# Substitutions in a nanobody against UPF0102 protein F2792_04010

The target is UPF0102 protein F2792_04010 from an Actinomycetes bacterium.

Target sequence: MARAKRHHQVLGGRGEELAVAYLQAKQLIILDRNWRCALGEVDIVAADGSTLVMCEVKTRSSRRFGSPLEAITASKAIRMQRVGFAWCKHHQANASNVRFDVVSIIDPGVGQPHIEHHLNVV

Starting nanobody, numbered sequentially along the chain: EVQLVESGGGLVQAGGSLRLSCVASGIISGDNYMAWYRQPPGNERDWVATINTRSTFYADSVKGRFTVSRDNAKNTLYLQMNSLEPEDTATYYCWDAKNRIWGQGTLVTVSS

A model of the two together, with the target as the first chain:
């Protein structure tokens, strides 16, 4: 039980670390990680110049389990917006210039991971 | 064109305090995110703190010890560093996110 939970957490944690490094290489400032509220959670909050970026990280071990270009449903988009707005209210941040991104990672654990950054998905 | 100049670094004993300054040669936009980063010897540059008009954000390793602030009249960003530890030894850099400009850095050395 505990070993299986830690293994899943390690995979997701590696994916998040890869996404953070990727965004930092693009000169974004990482402001927060894994922020939760009653409405849900946001994986990464970052600043891109004057734009606040709410970023979802999707990590898979191979392409076999889904497309990295998976579409955002209307219900998912609404939830992302609600959580992003809640983050802004909690941190007294300006909500007038907010962007929602997805970073998709295929990380087989051995060899090179593949990272895709999809801007403005909502 | 904006230029950033950090100052206030130096040698300090563990438990001590320092205040770093980052002076901008031009007007800093209020909606812009300004940040402090640090680069420990032989390591990569790490994020420390960020500020915009209303909000401040801190790396976990510095929360409760460091305070970022700004004085718009002086076009100056500050980093108040309290309860300094040897692990805080680094060159500290100021970053302007909108203009994508780094300062030259100021060295902080914390002796045990």
């Amino acid at each position: 039980m505990a070993r299986a939970k830690r293994h899943h957490q390690v995979l997701g944690g590696r994916g998040e670390e890869l996404a953070v490094a990727y965004l930092q290489a693009k000169q974004l400032i990482i402001l927060d990680r894994n922020w939760r509220c009653a409405l849900g959670e946001v994986d990464i909050v970052a600043a891109d110049g004057s734009t606040l970026v709410m970023c979802e990280v999707k990590t898979r071990s191979s392409r076999r389990f889904g497309s990295p270009l998976e579409a955002i449903t209307a219900s998912k988009a609404i939830r992302m917006q609600r959580v992003g707005f809640a983050w802004c209210k909690h941190h007294q941040a300006n909500a007038s210039n907010v962007r929602f991104d997805v970073v998709s990672i295929i990380d087989p654990g051995v060899g090179q991971p593949h990272i895709e950054h999809h801007l403005n998905v909502v | 064109e904006v230029q950033l100049v950090e100052s206030g670094g130096g040698l300090v004993q563990a438990g001590g305090s320092l205040r770093l300054s980052c002076v901008a040669s031009g007007i800093i936009s209020g909606d812009n995110y300004m940040a402090w980063y640090r680069q420990p010897p032989g390591n990569e540059r790490d994020w420390v703190a960020t500020i915009n008009t209303r909000s401040t954000f801190y790396a976990d390793s510095v929360k409760g010890r460091f305070t970022v602030s700004r004085d718009n009249a002086k076009n100056t960003l500050y980093l108040q560093m309290n309860s300094l530890e040897p692990e805080d030894t680094a060159t500290y850099y100021c970053w302007d996110a909108k203009n994508r400009i780094w300062g030259q850095g100021t060295l902080v050395t914390v002796s045990s």

All structures and binding effects described here are computed predictions, not laboratory measurements.

## 1. Y to V at position 33

Changing Y to V at position 33, in the binder's CDR1, is predicted to impair binding severely. In the parent, the starting design, the tyrosine rests against target A47 and S50. The variant cannot be placed reliably on the target, so its contacts are unknown. A short, branched valine probably cannot cover the surface that the ring does.

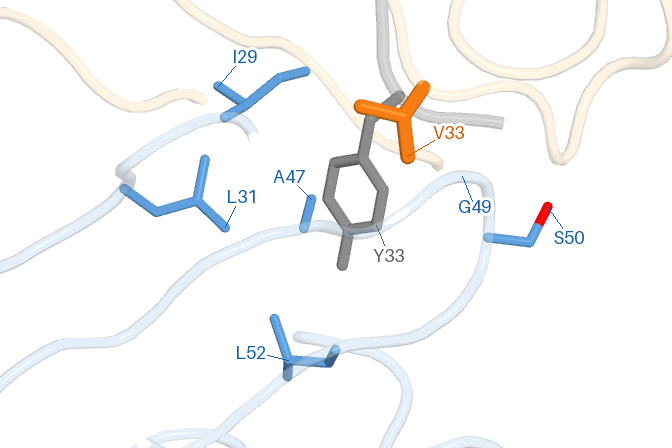
Y to V at position 33, overlaid on the parent's pose near target A47 and S50, with the old side chain gray, the new one orange and target residues blue. The close-ups each come from a single predicted structure, whose polar contacts are dashed; the text counts only contacts that most of the models share.

## 2. R to D at position 100

The calculation strongly disfavors R to D at position 100, in CDR3. The parent's arginine forms a salt bridge with target D48 and a hydrogen bond to target Q27, whereas the variant has no dependable binding geometry. Aspartate is shorter and oppositely charged, so it likely trades an attraction to D48 for a repulsion.

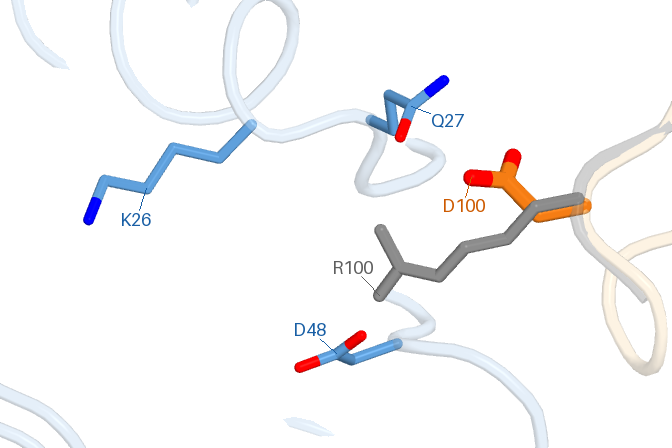
R to D at position 100, overlaid on the parent's pose beside target K26, Q27 and D48.

## 3. F to L at position 57 and K to R at position 98

With F to L at position 57 (CDR2) and K to R at position 98 (CDR3), the nanobody is predicted to bind far worse. Binder F57 lies against target L31, W87 and H91, while binder K98 only grazes target G49 and S50. The variant's placement is uncertain. Losing the ring is a plausible cause, but the two substitutions cannot be separated here.

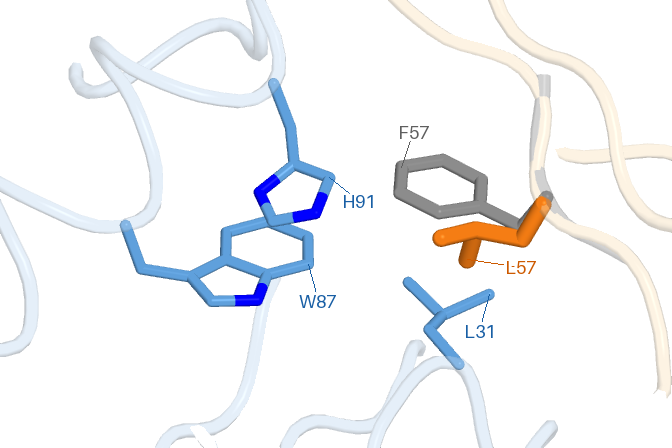
F to L at position 57, overlaid on the parent's pose with target L31, W87 and H91.

## 4. Y to F at position 33

Y to F at position 33 is predicted to improve binding greatly, and this variant becomes the parent. The ring keeps its contacts with target A47 and S50 and adds target A95, while the residue's backbone now hydrogen bonds to that of target G49. In CDR2, binder S55 gains contact with target A93.

Only a hydroxyl has been removed. Burying a hydroxyl without a good partner is costly, so the plain ring may settle more easily against these small residues.

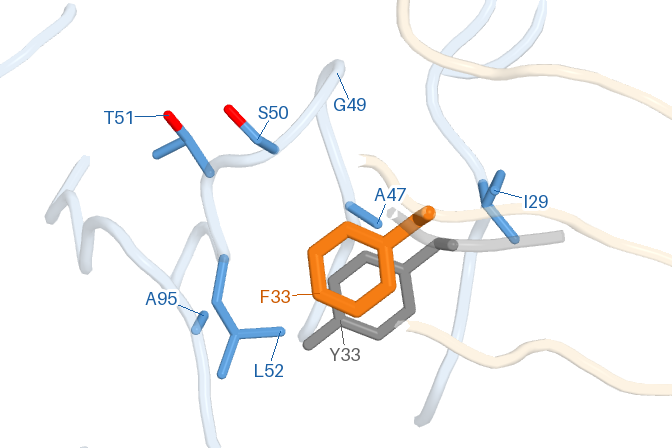
Y to F at position 33, with target residues including A47, G49, S50 and A95.

## 5. A to V at position 97

A to V at position 97, in CDR3, is strongly disfavored by the calculation. The alanine sits against target G49, and with valine no trustworthy complex emerges. Glycine lets a partner come right up to the backbone, so there may be no room for two extra methyl groups.

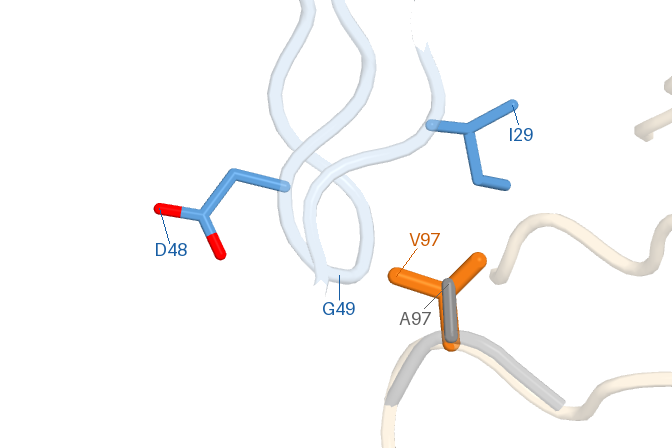
A to V at position 97, overlaid on the parent's pose near target I29, D48 and G49.

## 6. R to G at position 100

Predicted binding is far worse after R to G at position 100. The side chain that pairs with target D48 is gone, and the model cannot settle on an arrangement for the complex. Glycine brings no negative charge, which suggests that losing arginine is damaging even without the repulsion aspartate could add.

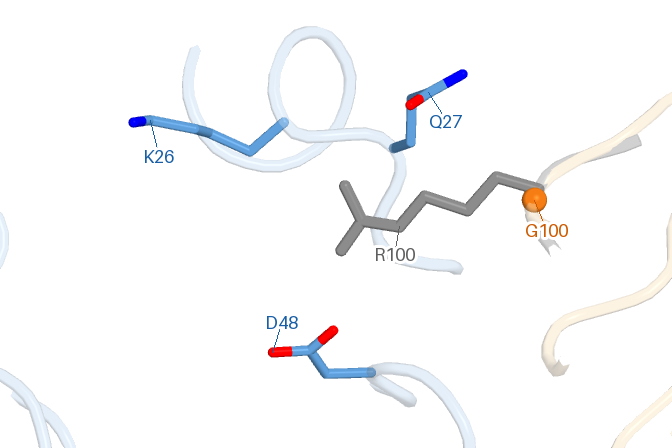
R to G at position 100, overlaid on the parent's pose beside target K26, Q27 and D48.

## 7. S to F at position 55

The variant with S to F at position 55, in CDR2, is predicted to bind much worse. In the current parent, this serine touches target A93 and hydrogen bonds to the backbone of target N94. The variant has no reliable placement. Phenylalanine lacks a hydrogen bonding side chain and is probably too bulky to sit so near the target loop.

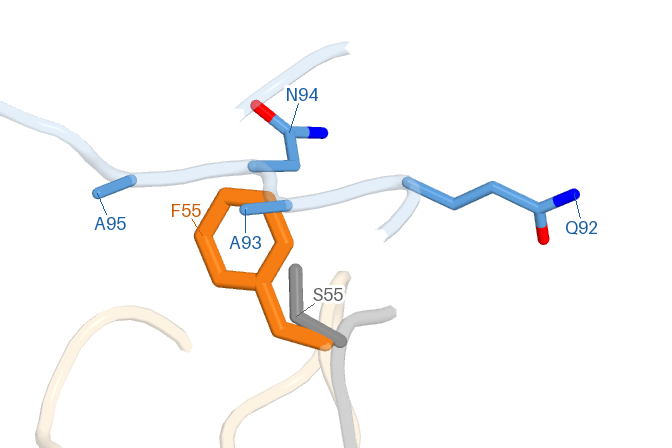
S to F at position 55, overlaid on the parent's pose along target Q92, A93, N94 and A95.

## 8. F to V at position 57

F to V at position 57 is predicted to impair binding heavily. The parent's ring spans target L31, W87 and A93, and without it the docking becomes uncertain. Valine is also hydrophobic, so size or aromatic shape seems to matter on this patch. That fits the leucine in variant 3, although it had a companion substitution.

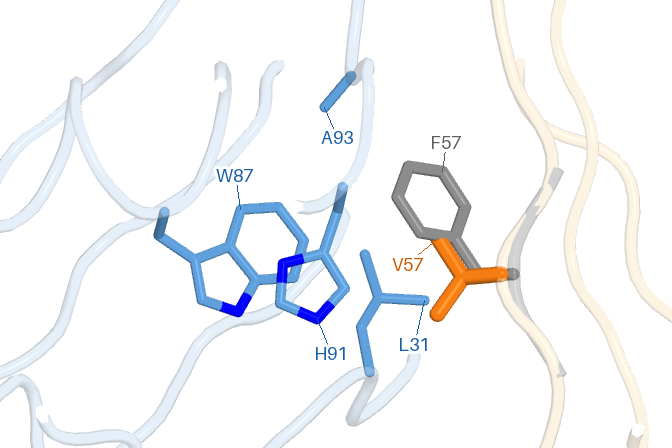
F to V at position 57, overlaid on the parent's pose with target L31, W87, H91 and A93.

## 9. F to V at position 33 and A to S at position 97

Combining F to V at position 33 with A to S at position 97 is strongly disfavored by the calculation. In the parent, binder F33 covers target A47, S50 and A95, and both positions contact target G49. The variant's contacts cannot be assigned with confidence. Valine at 33 was already costly in variant 1, so this says little about serine at 97.

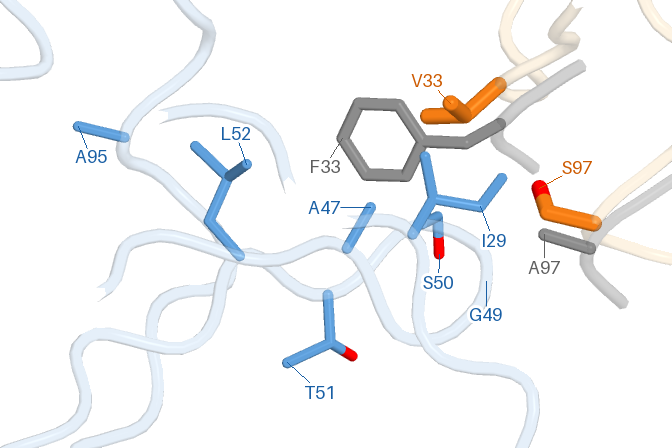
F to V at position 33 and A to S at position 97, with target residues including A47, G49, S50 and A95.

## 10. N to F at position 52

N to F at position 52, in CDR2, is predicted to make binding far worse. The asparagine hydrogen bonds to the backbone of target N94, while the phenylalanine instead lies along target A93, N94 and A95.

Its neighbors shift too. Binder F33 gains target L31 but loses its backbone bond to target G49, and binder S55 leaves target A93 and bonds to the backbone of target H91. The ring appears to disturb a well-matched arrangement, and touching more residues does not compensate.

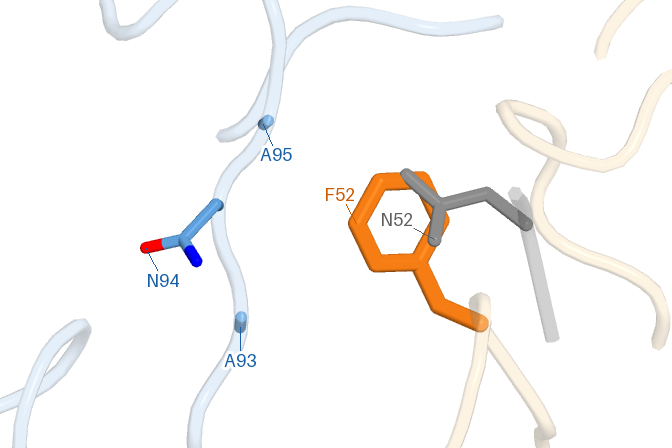
N to F at position 52, beside target A93, N94 and A95.

## 11. F to T at position 33 and R to Y at position 100

The calculation heavily disfavors F to T at position 33 together with R to Y at position 100, and offers no credible complex. Threonine removes the ring from target A47, S50 and A95, and tyrosine cannot form the salt bridge with target D48. Earlier variants suggest that either loss could suffice, but their shares here are unknown.

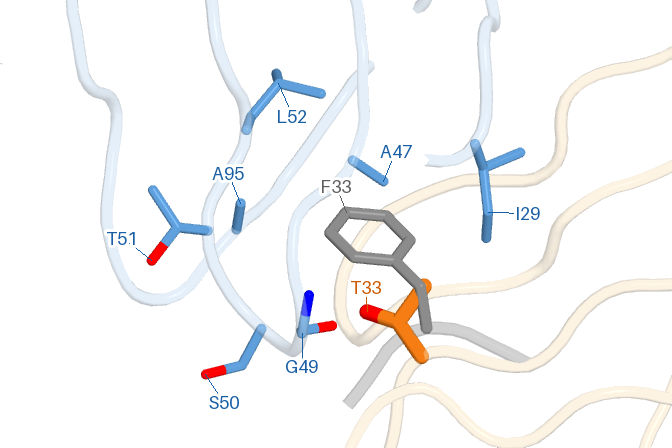
F to T at position 33, overlaid on the parent's pose near target A47, G49, S50 and A95.

## 12. K to L at position 98

With K to L at position 98, the nanobody is predicted to bind better, and the substitution is carried forward. Where lysine only brushes target G49, leucine makes firm contact, and binder R54 also comes to rest against target N94. A compact nonpolar side chain may suit this spot better than a flexible, charged one that has no evident partner.

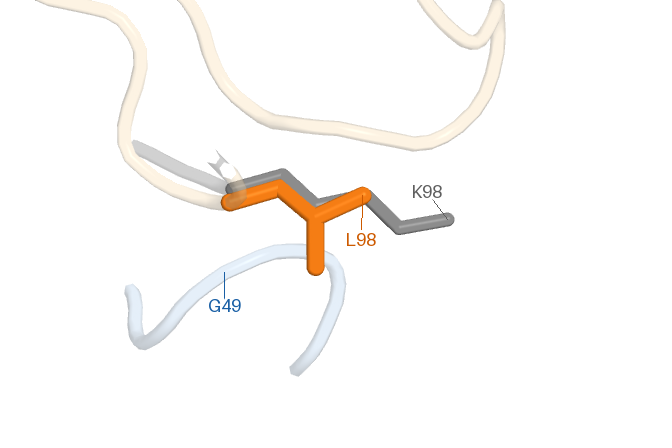
K to L at position 98, next to target G49.

## 13. G to I at position 30

G to I at position 30, in CDR1, is predicted to impair binding, so the parent stays. Neither residue touches the target consistently, and the contacts do not explain the result. Glycine may allow a loop shape that isoleucine resists, but that is conjecture.

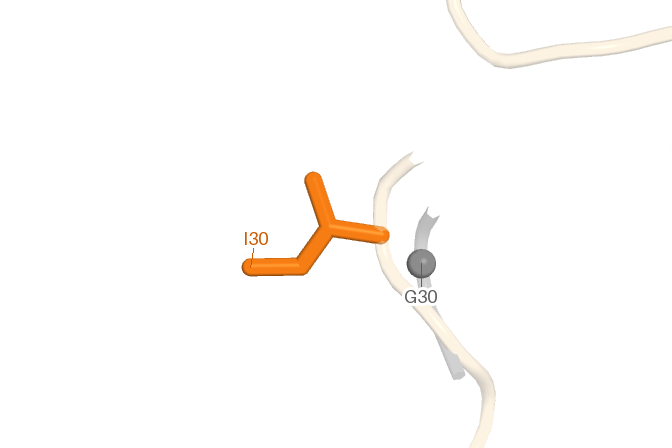
G to I at position 30, with no target residue close enough to be drawn.

## 14. F to L at position 33

The variant carrying F to L at position 33 is predicted to bind far worse. In this parent the ring meets target A47, S50 and T51, with the backbone bonded to target G49. Leucine leaves the nanobody's position unresolved. Since it is both hydrophobic and larger than valine, the site seems to need a flat ring in particular.

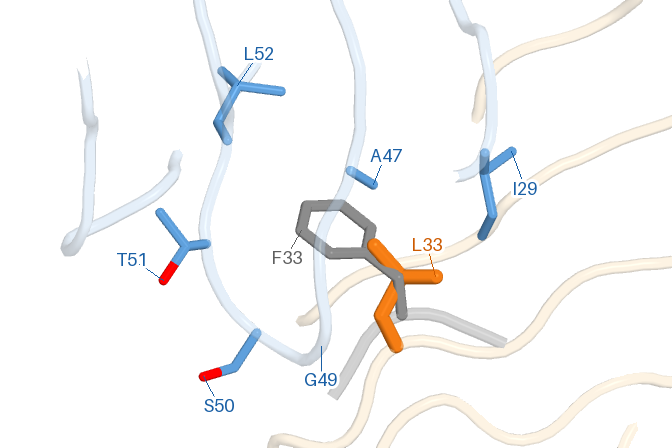
F to L at position 33, overlaid on the parent's pose near target A47, G49, S50 and T51.

## 15. T to V at position 50 and T to R at position 53

T to V at position 50 and T to R at position 53, both in CDR2, are together favored by the calculation and pass into the new parent. T50 of the outgoing parent contacts target L31, while V50 reaches both I29 and L31 on that strand. Binder framework residue W47 gains a hydrogen bond to the backbone of target I30.

Valine swaps threonine's hydroxyl for a methyl, which should suit these hydrophobic neighbors. Position 53 has no persistent target contact before or after, but neither substitution is tested alone, so the predicted gain belongs to the pair.

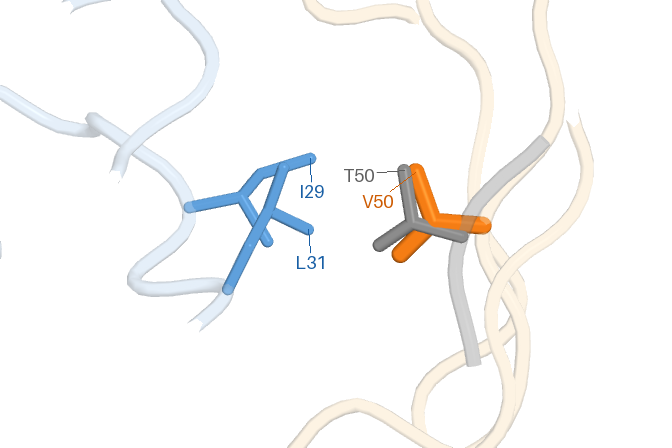
T to V at position 50, against target I29 and L31.

## 16. F to L at position 33

Applied to the updated parent, F to L at position 33 is again strongly disfavored by the calculation. The phenylalanine here covers target A47, S50 and A95 and keeps its backbone bond to target G49, while the leucine variant has no dependable placement. The CDR2 substitutions apparently do not relieve the need for the ring.

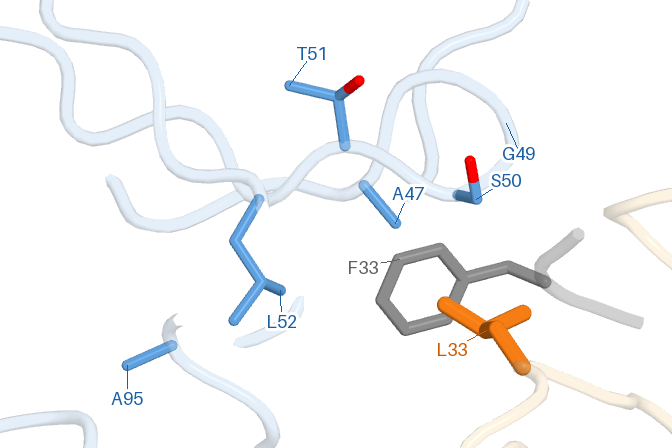
F to L at position 33, with target residues including A47, G49, S50 and A95.

## 17. N to Y at position 32

N to Y at position 32, in CDR1, leaves predicted binding about the same, and the parent is kept. Tyrosine rests against target G49 and S50, which asparagine only skims, and binder F57 gains target L52. However, binder N52 loses its bond to the backbone of target N94, and binder L98 loses target G49. These gains and losses may roughly cancel.

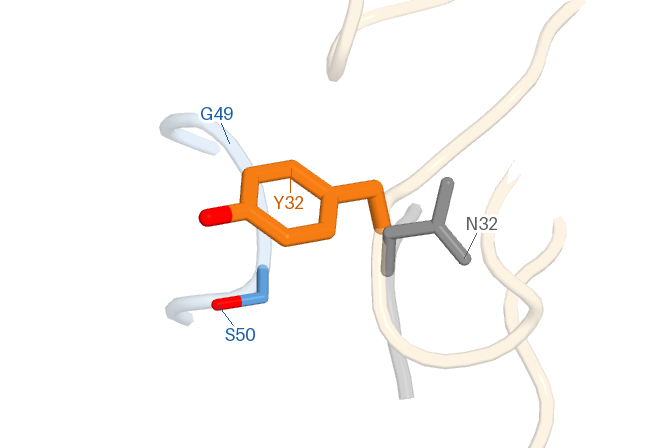
N to Y at position 32, beside target G49 and S50.

## What this target wants from a binder

The best design is variant 15, which carries Y to F at position 33, T to V at position 50, T to R at position 53 and K to L at position 98. It has a confidently modelled interface and is predicted to bind far better than the start.

Its sequence: EVQLVESGGGLVQAGGSLRLSCVASGIISGDNFMAWYRQPPGNERDWVAVINRRSTFYADSVKGRFTVSRDNAKNTLYLQMNSLEPEDTATYYCWDALNRIWGQGTLVTVSS

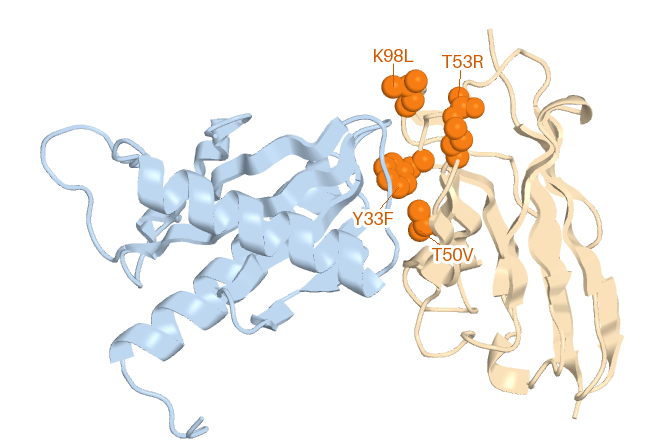
The whole final complex, with the target pale blue, the binder pale orange and side chains that differ from the start as orange spheres.

The predictions favor two phenylalanines in the binder: F33 against target A47, S50 and A95, and F57 against target L31, W87 and A93. Binder W47, V50 and W95 add hydrophobic cover around target I29 and L31, though the tryptophans are never varied and V50 arrives with R53. Beside target G49, the predictions favor a small alanine at binder position 97 and leucine over lysine at 98.

For polar contacts, they favor binder R100 paired with target D48, and the compact binder residues N52 and S55 bonded to the backbone of target N94.

By the same predictions, a binder should avoid a hydroxyl on the ring at 33, smaller nonaromatic residues at 33 or 57, loss of arginine at 100, and added bulk at 52, 55 or 97. Glycine is also preferred to isoleucine at 30, despite making no lasting target contact.